Q: The target is a bacterial toxin: MAKFVLSPQAQKSLTQIQRYTFENYGKQQTSLYLNGLRKRMQQLAKSPLDGKPRSEIKTGYYSYYERRHTIYYRIRDTHIDIIDILHQSMEPDRHL

The starting binder is a nanobody, numbered sequentially along its chain: QVQLVESGGALVQPGGSLRLSCAASGFTSKIYVTRWYRQAPGKEREWVAGIYSGNGSTSYEDSVKGRFTISRDDARNTVYLQMNSLKPEDTAVYYCAALAEDPDDPDRYVNYWGQGTQVTVSS

Computed backbone of the complex, before any changes:
Amino acid sequence: MAKFVLSPQAQKSLTQIQRYTFENYGKQQTSLYLNGLRKRMQQLAKSPLDGKPRSEIKTGYYSYYERRHTIYYRIRDTHIDIIDILHQSMEPDRHL
Amino acid sequence: QVQLVESGGALVQPGGSLRLSCAASGFTSKIYVTRWYRQAPGKEREWVAGIYSGNGSTSYEDSVKGRFTISRDDARNTVYLQMNSLKPEDTAVYYCAALAEDPDDPDRYVNYWGQGTQVTVSS
Repeated sequence: MAKFVLSPQAQKSLTQIQRYTFENYGKQQTSLYLNGLRKRMQQLAKSPLDGKPRSEIKTGYYSYYERRHTIYYRIRDTHIDIIDILHQSMEPDRHL
Repeated sequence: QVQLVESGGALVQPGGSLRLSCAASGFTSKIYVTRWYRQAPGKEREWVAGIYSGNGSTSYEDSVKGRFTISRDDARNTVYLQMNSLKPEDTAVYYCAALAEDPDDPDRYVNYWGQGTQVTVSS
């Protein structure tokens, strides 16, 4: 059973995304957006090779662009670790 | 000594088939992903196919989908690339690469590369 595990920083980032989206777009859009991110992470756990290798950041890192955010993860034996979720305007080498 | 050794490259006619092998030896840590890449003369190395060890899920570059199949034989520590319906544009040196756990640090990774095997598709 493929799973994803959120790092402490990824958990903080999701909370910030939830807060920002709620304050700017309301409850329904927040639910849709966060559910979309969660579903993407579940899909990546099943098919981790769908993301792009990002060895220029760090060996073993992968990324996947989802709407306005990029999901950064690494592949483990039976799951993926979500390293962080960064807004498209953020440079990964400053935040990872 | 950690090694990846590719084999099976040959000269074949258009429409032909080949099976490449990537034999892994000397690994003391987990291989998470095995991938095939290829490099044609004067071109950049490009990804072709990959297989995830956790559940066997595969992924393919679009131009090879339906023609190439990556598979794994865990008993022999070998990953295969079955290439069917070969075209002249498939001519390249084929490399296998493994993303593995760093044997000294399970939170880090090492990429290992083979030396390559030549595939030539020509009449």

A: All structures and outcomes here are computed predictions, with nothing measured in a lab.

Q: Y109R in the binder would impair recognition of the target. True?

A: True, predicted recognition is severely impaired. In CDR3, Tyr109 rests against the target's Thr59, Gly60, Arg74 and Ile75, and hydrogen-bonds to the Ile75 backbone. The mutant cannot be placed reliably, perhaps because target Arg74 and Arg76 repel another positive charge. The starting design remains the incumbent, the best so far.

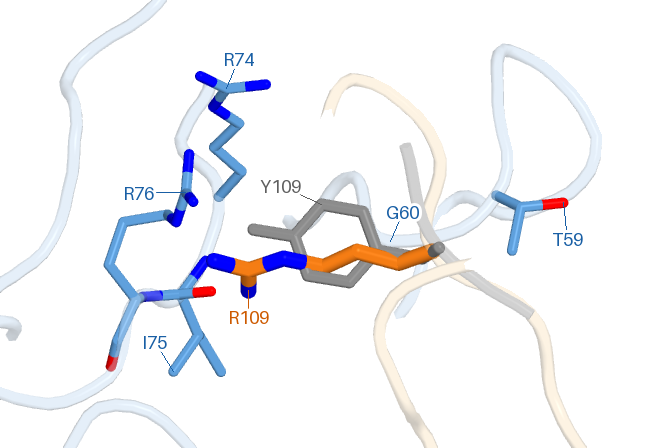
Y109R overlaid on the earlier pose, with the old side chain gray, the new one orange, and target residues including Arg74 and Arg76 blue. In every panel, a dashed line is a polar contact in that particular model; the discussion ignores those that don't recur across predictions.

Q: Is the binder worse than the incumbent after Y32L?

A: No, it is predicted to bind better. Tyr32 in CDR1 lies against target loop residues Arg76 and Asp77, while leucine keeps only the Asp77 contact. The aromatic ring seems unnecessary, though the contacts don't explain the gain. Y32L is carried forward.

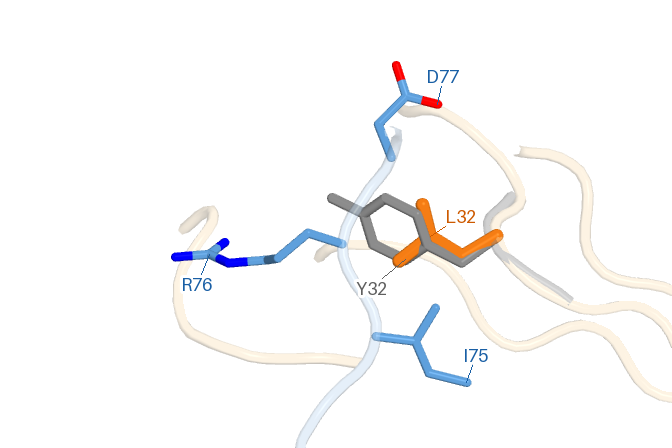
Y32L beside target Ile75, Arg76 and Asp77.

Q: What happens to binding in the Y52L mutant?

A: It is predicted to fall. Like Tyr52 in CDR2, leucine touches the target's hydrophobic Pro48, Leu49 and Ile75. Lacking a hydroxyl, however, it loses the hydrogen bonds to the target backbone at Arg76 and Asp77, which probably accounts for the drop. Tyr52 stays.

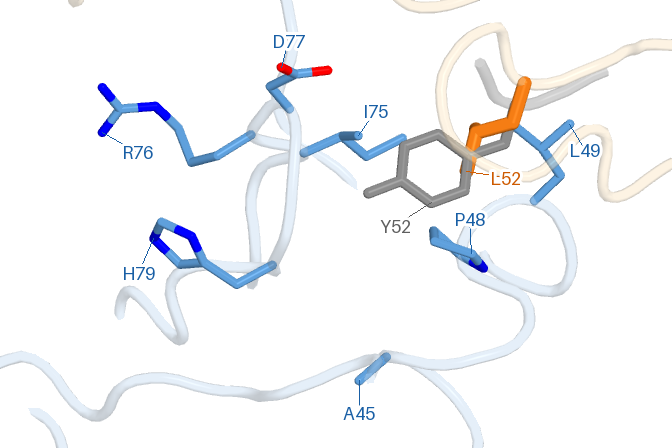
Y52L with target Pro48, Leu49, Ile75, Arg76 and Asp77.

Q: N111E: good idea or bad idea for binding?

A: Neither, as modelled binding holds steady. Asn111 in CDR3 only grazes target Ser55 and Thr59, and glutamate just brushes Thr59. The position looks too peripheral for the charge to matter, and the substitution is not kept.

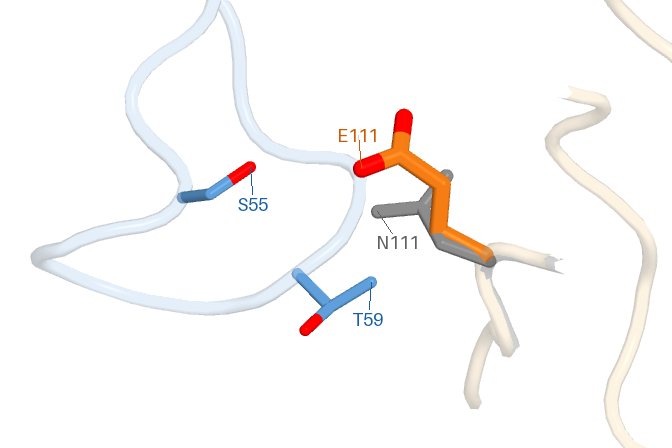
N111E near target Ser55 and Thr59.

Q: Is the R108D mutant predicted to be the better binder?

A: No, it is predicted to be comparable. Arg108 in CDR3 has no consistent partner on the target, whereas aspartate forms a salt bridge with target Lys58. That pairing may do little more than repay the cost of pulling water off both charges. The incumbent stands.

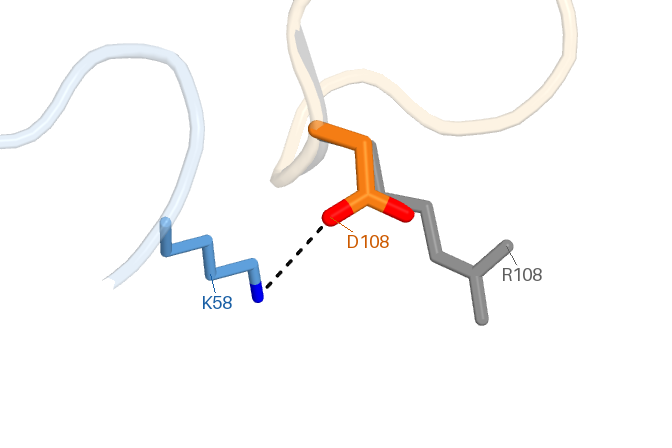
R108D alongside target Lys58.

Q: D107V would weaken recognition. True?

A: True, predicted recognition weakens. Asp107 in CDR3 forms salt bridges with target Arg74 and Arg76. Valine preserves the hydrogen bond from its own backbone to Arg74 but cannot pair with either charge, suggesting that these arginines favor an acidic partner. Asp107 is retained.

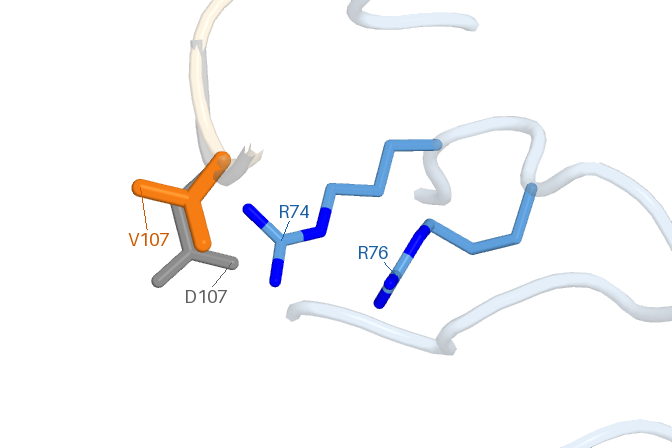
D107V with target Arg74 and Arg76.

Q: Does S57W make a worse binder than the incumbent?

A: Yes, far worse in the prediction. Ser57 in CDR2 hydrogen-bonds to the backbone of target Lys46. With tryptophan, no dependable binding arrangement emerges. Its large, rigid ring plausibly cannot fit where a small polar group approaches the target loop, and serine stays.

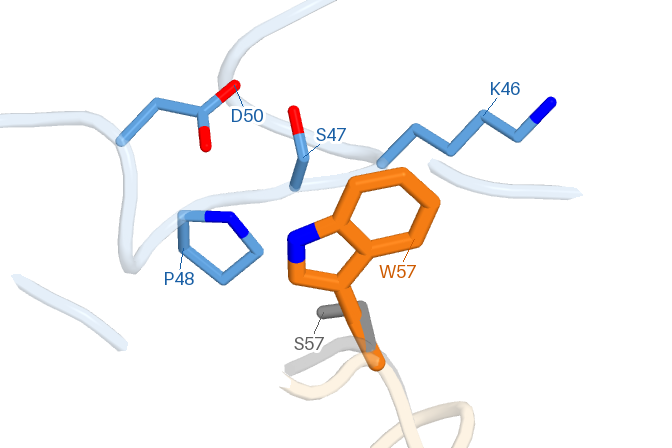
S57W near target Lys46, Ser47, Pro48 and Asp50.

Q: What does E101Q do to binding?

A: It is expected to stay put. Glu101 in CDR3 has a salt bridge to target Arg76, which neutral glutamine only skims. The binder's Asp107 also loses its backbone hydrogen bond to target Arg74. Both links appear dispensable, possibly because Asp107 still supplies negative charge. The incumbent is unchanged.

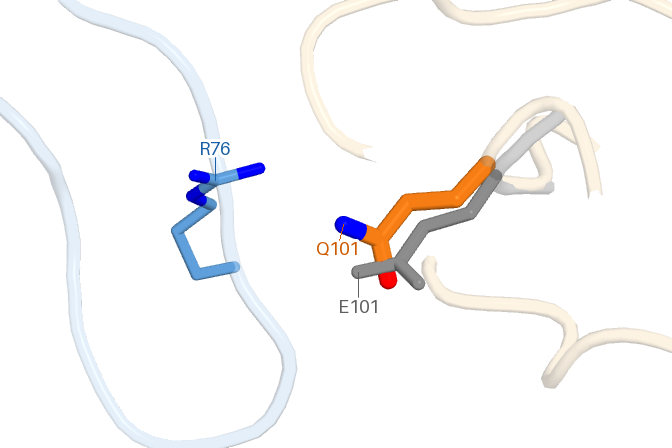
E101Q beside target Arg76.

Q: Is S57N a good or bad idea for binding?

A: Neither, with predicted affinity about level. Asparagine trades serine's hydrogen bond to the target backbone at Lys46 for one at Leu49, and settles against Ser47, Pro48 and Leu49. A compact polar residue that still bonds to this backbone seems acceptable, but without a gain Ser57 remains.

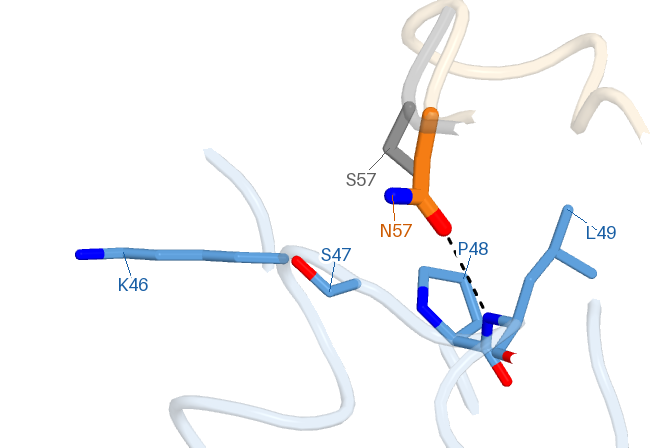
S57N with target Lys46, Ser47, Pro48 and Leu49.

Q: Is Y109L predicted to beat the incumbent?

A: No, the two are predicted to be similar. Leucine holds on to target Thr59 and Gly60 but gives up tyrosine's contact with Arg74 and its hydrogen bond to the Ile75 backbone. Meanwhile, binder Leu32 gains contact with target Arg76. Neither ring nor hydroxyl looks essential, though the substitution is not adopted.

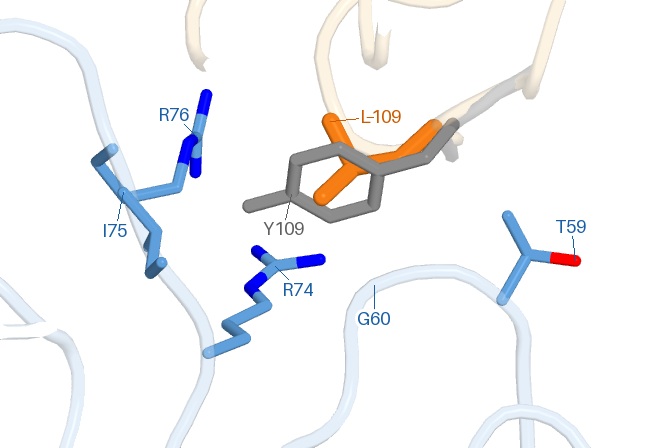
Y109L among target Thr59, Gly60, Arg74 and Ile75.

Q: R35F would impair recognition. True?

A: Not true, predicted recognition improves. Arg35 in CDR1 hydrogen-bonds to target Tyr62, while phenylalanine makes only glancing contact with Leu49 and Tyr62. Those contacts don't explain the gain, although removing a positive charge beside a hydrophobic patch might help. The incumbent becomes Y32L+R35F.

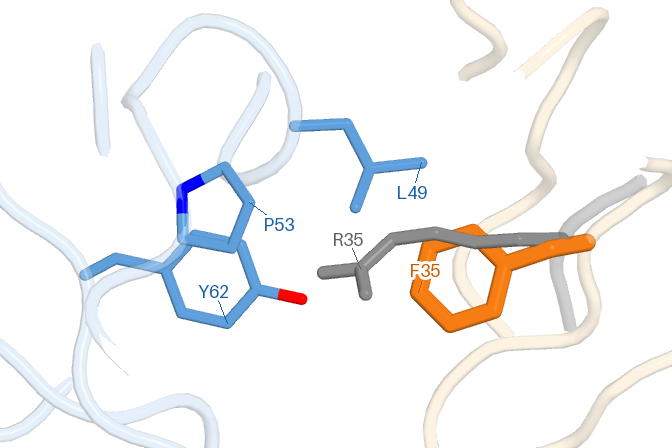
R35F near target Leu49, Pro53 and Tyr62.

Q: Is the binder worse after S57P?

A: Yes, it is predicted to bind far worse, and its placement on the target becomes uncertain. Proline has neither a hydroxyl nor a backbone NH to replace serine's hydrogen bond to target Lys46, and its ring may also distort CDR2. The substitution is dropped.

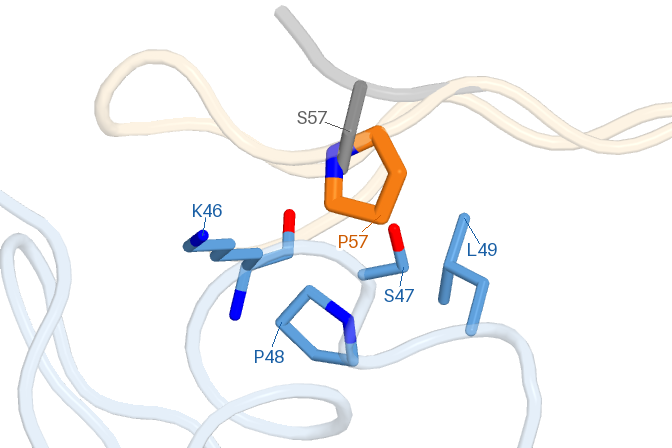
S57P overlaid on the earlier pose, with target Lys46 through Leu49.

Q: What happens to binding with V33T?

A: Computed binding falls sharply. Val33 in CDR1 nestles against target Leu49 and Ile75. Threonine keeps only Leu49, which binder Phe35 now also presses against. Since threonine is nearly valine's shape, the likely problem is a hydroxyl replacing a methyl group in a hydrophobic spot. Val33 stays.

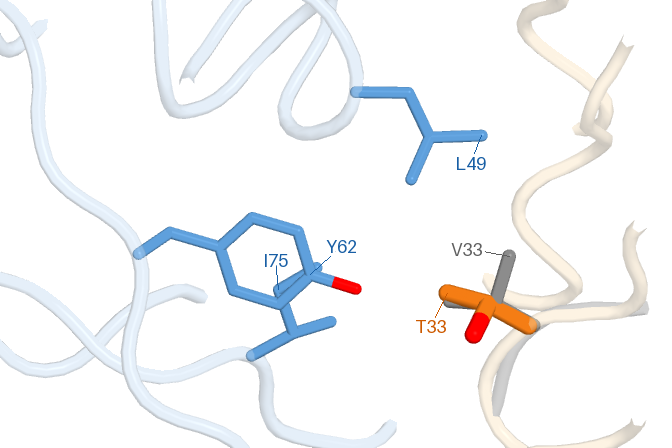
V33T beside target Leu49, Tyr62 and Ile75.

Q: V33E: good idea or bad idea?

A: Bad idea, with a large predicted drop in binding. Valine's fit against target Leu49 and Ile75 gives way to a complex that cannot be modelled with confidence. Burying a longer, charged side chain against that nonpolar pair is presumably costly. The incumbent holds.

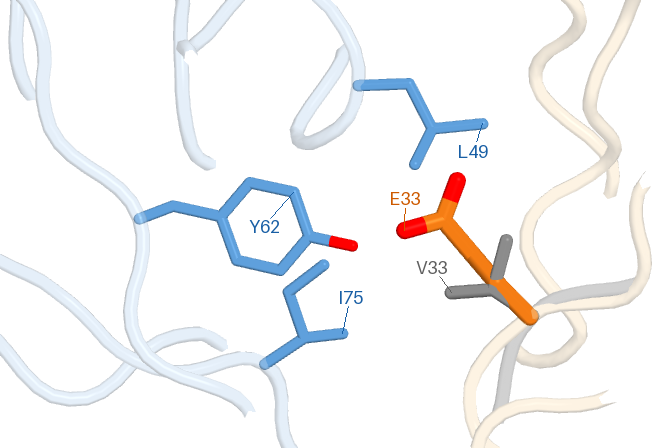
V33E overlaid on the earlier pose, with target Leu49, Tyr62 and Ile75.

Q: Is the S57Y mutant predicted to bind better?

A: No, it is predicted to bind worse. Tyrosine leans on target Ser47 and Leu49 and hydrogen-bonds to Asp50, but serine's bond to the Lys46 backbone is gone. Together with the other mutants here, this suggests that a compact link to the target backbone matters more than added contact. Serine is kept.

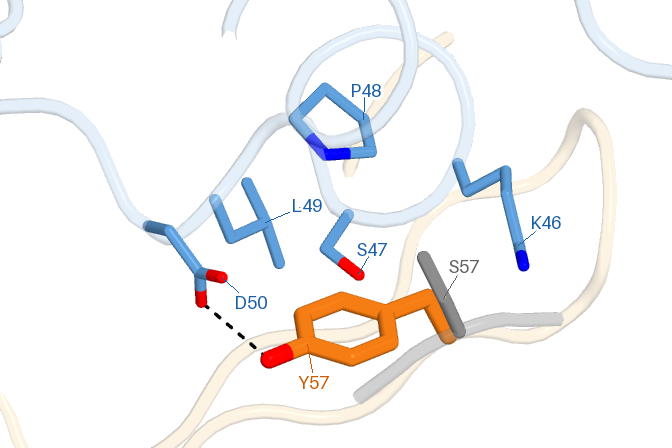
S57Y with target Lys46, Ser47, Leu49 and Asp50.

Q: Y109D would impair recognition. True?

A: Not true, recognition is predicted to improve. Aspartate keeps tyrosine's contacts with target Thr59 and Gly60, loses the hydrogen bond to the Ile75 backbone, and forms salt bridges with Arg74 and Arg76. Binder Asp107 gives up its bridges to those arginines, while the backbone of binder Pro106 gains a hydrogen bond to Arg74. Charge seems decisive at position 109, since positive hurts, neutral is tolerated and negative helps. Y109D is carried forward.

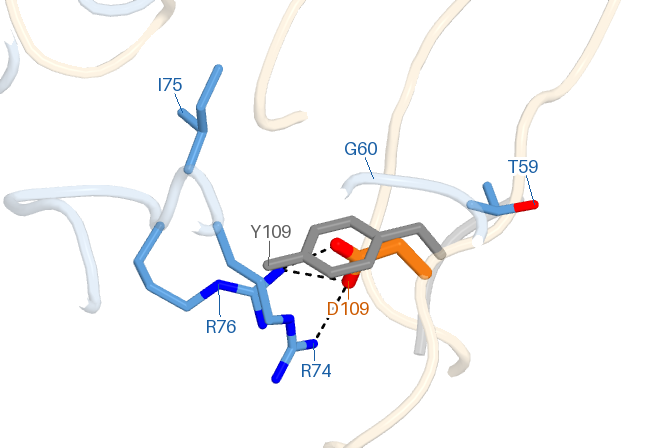
Y109D among target Thr59, Gly60, Arg74 and Arg76.

Q: Which design is best overall?

A: Y32L+R35F+Y109D has a confidently modelled interface and is predicted to bind far better than the starting nanobody. Its sequence is: QVQLVESGGALVQPGGSLRLSCAASGFTSKILVTFWYRQAPGKEREWVAGIYSGNGSTSYEDSVKGRFTISRDDARNTVYLQMNSLKPEDTAVYYCAALAEDPDDPDRDVNYWGQGTQVTVSS

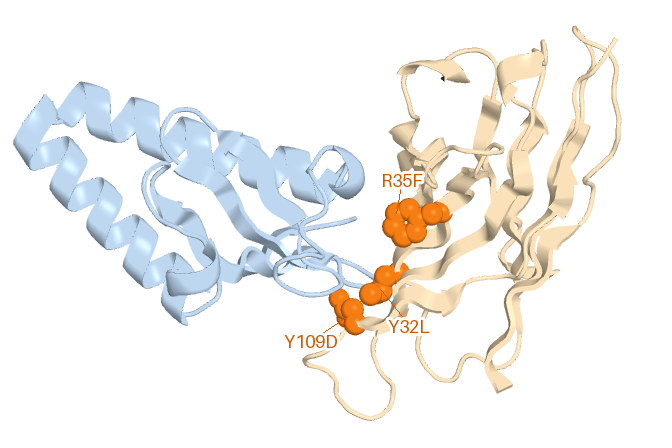
The final complex, with the target pale blue, the binder pale orange and the Y32L+R35F+Y109D side chains as orange spheres.

Q: What does this target want from a binder?

A: The predictions favor nonpolar cover for the target's Pro48, Leu49 and Ile75, supplied by binder Val33 and Tyr52. That tyrosine also hydrogen-bonds to the target backbone, at Arg76 and His79 in the final design. Target Arg74 and Arg76 favor an acidic CDR3 partner, with Asp109 taking over that role from Asp107. Binder position 57 suits a small hydrogen bond donor such as serine or asparagine, while leucine at 32 and phenylalanine at 35 outperform the original residues.

The predictions argue against polarity or charge at binder position 33, leucine at 52, bulky rings or proline at 57, positive charge at 109, and removing Asp107 while it pairs with the arginines. The charge changes tried at 101, 108 and 111 make little difference, so where a salt bridge sits appears to matter more than simply having one.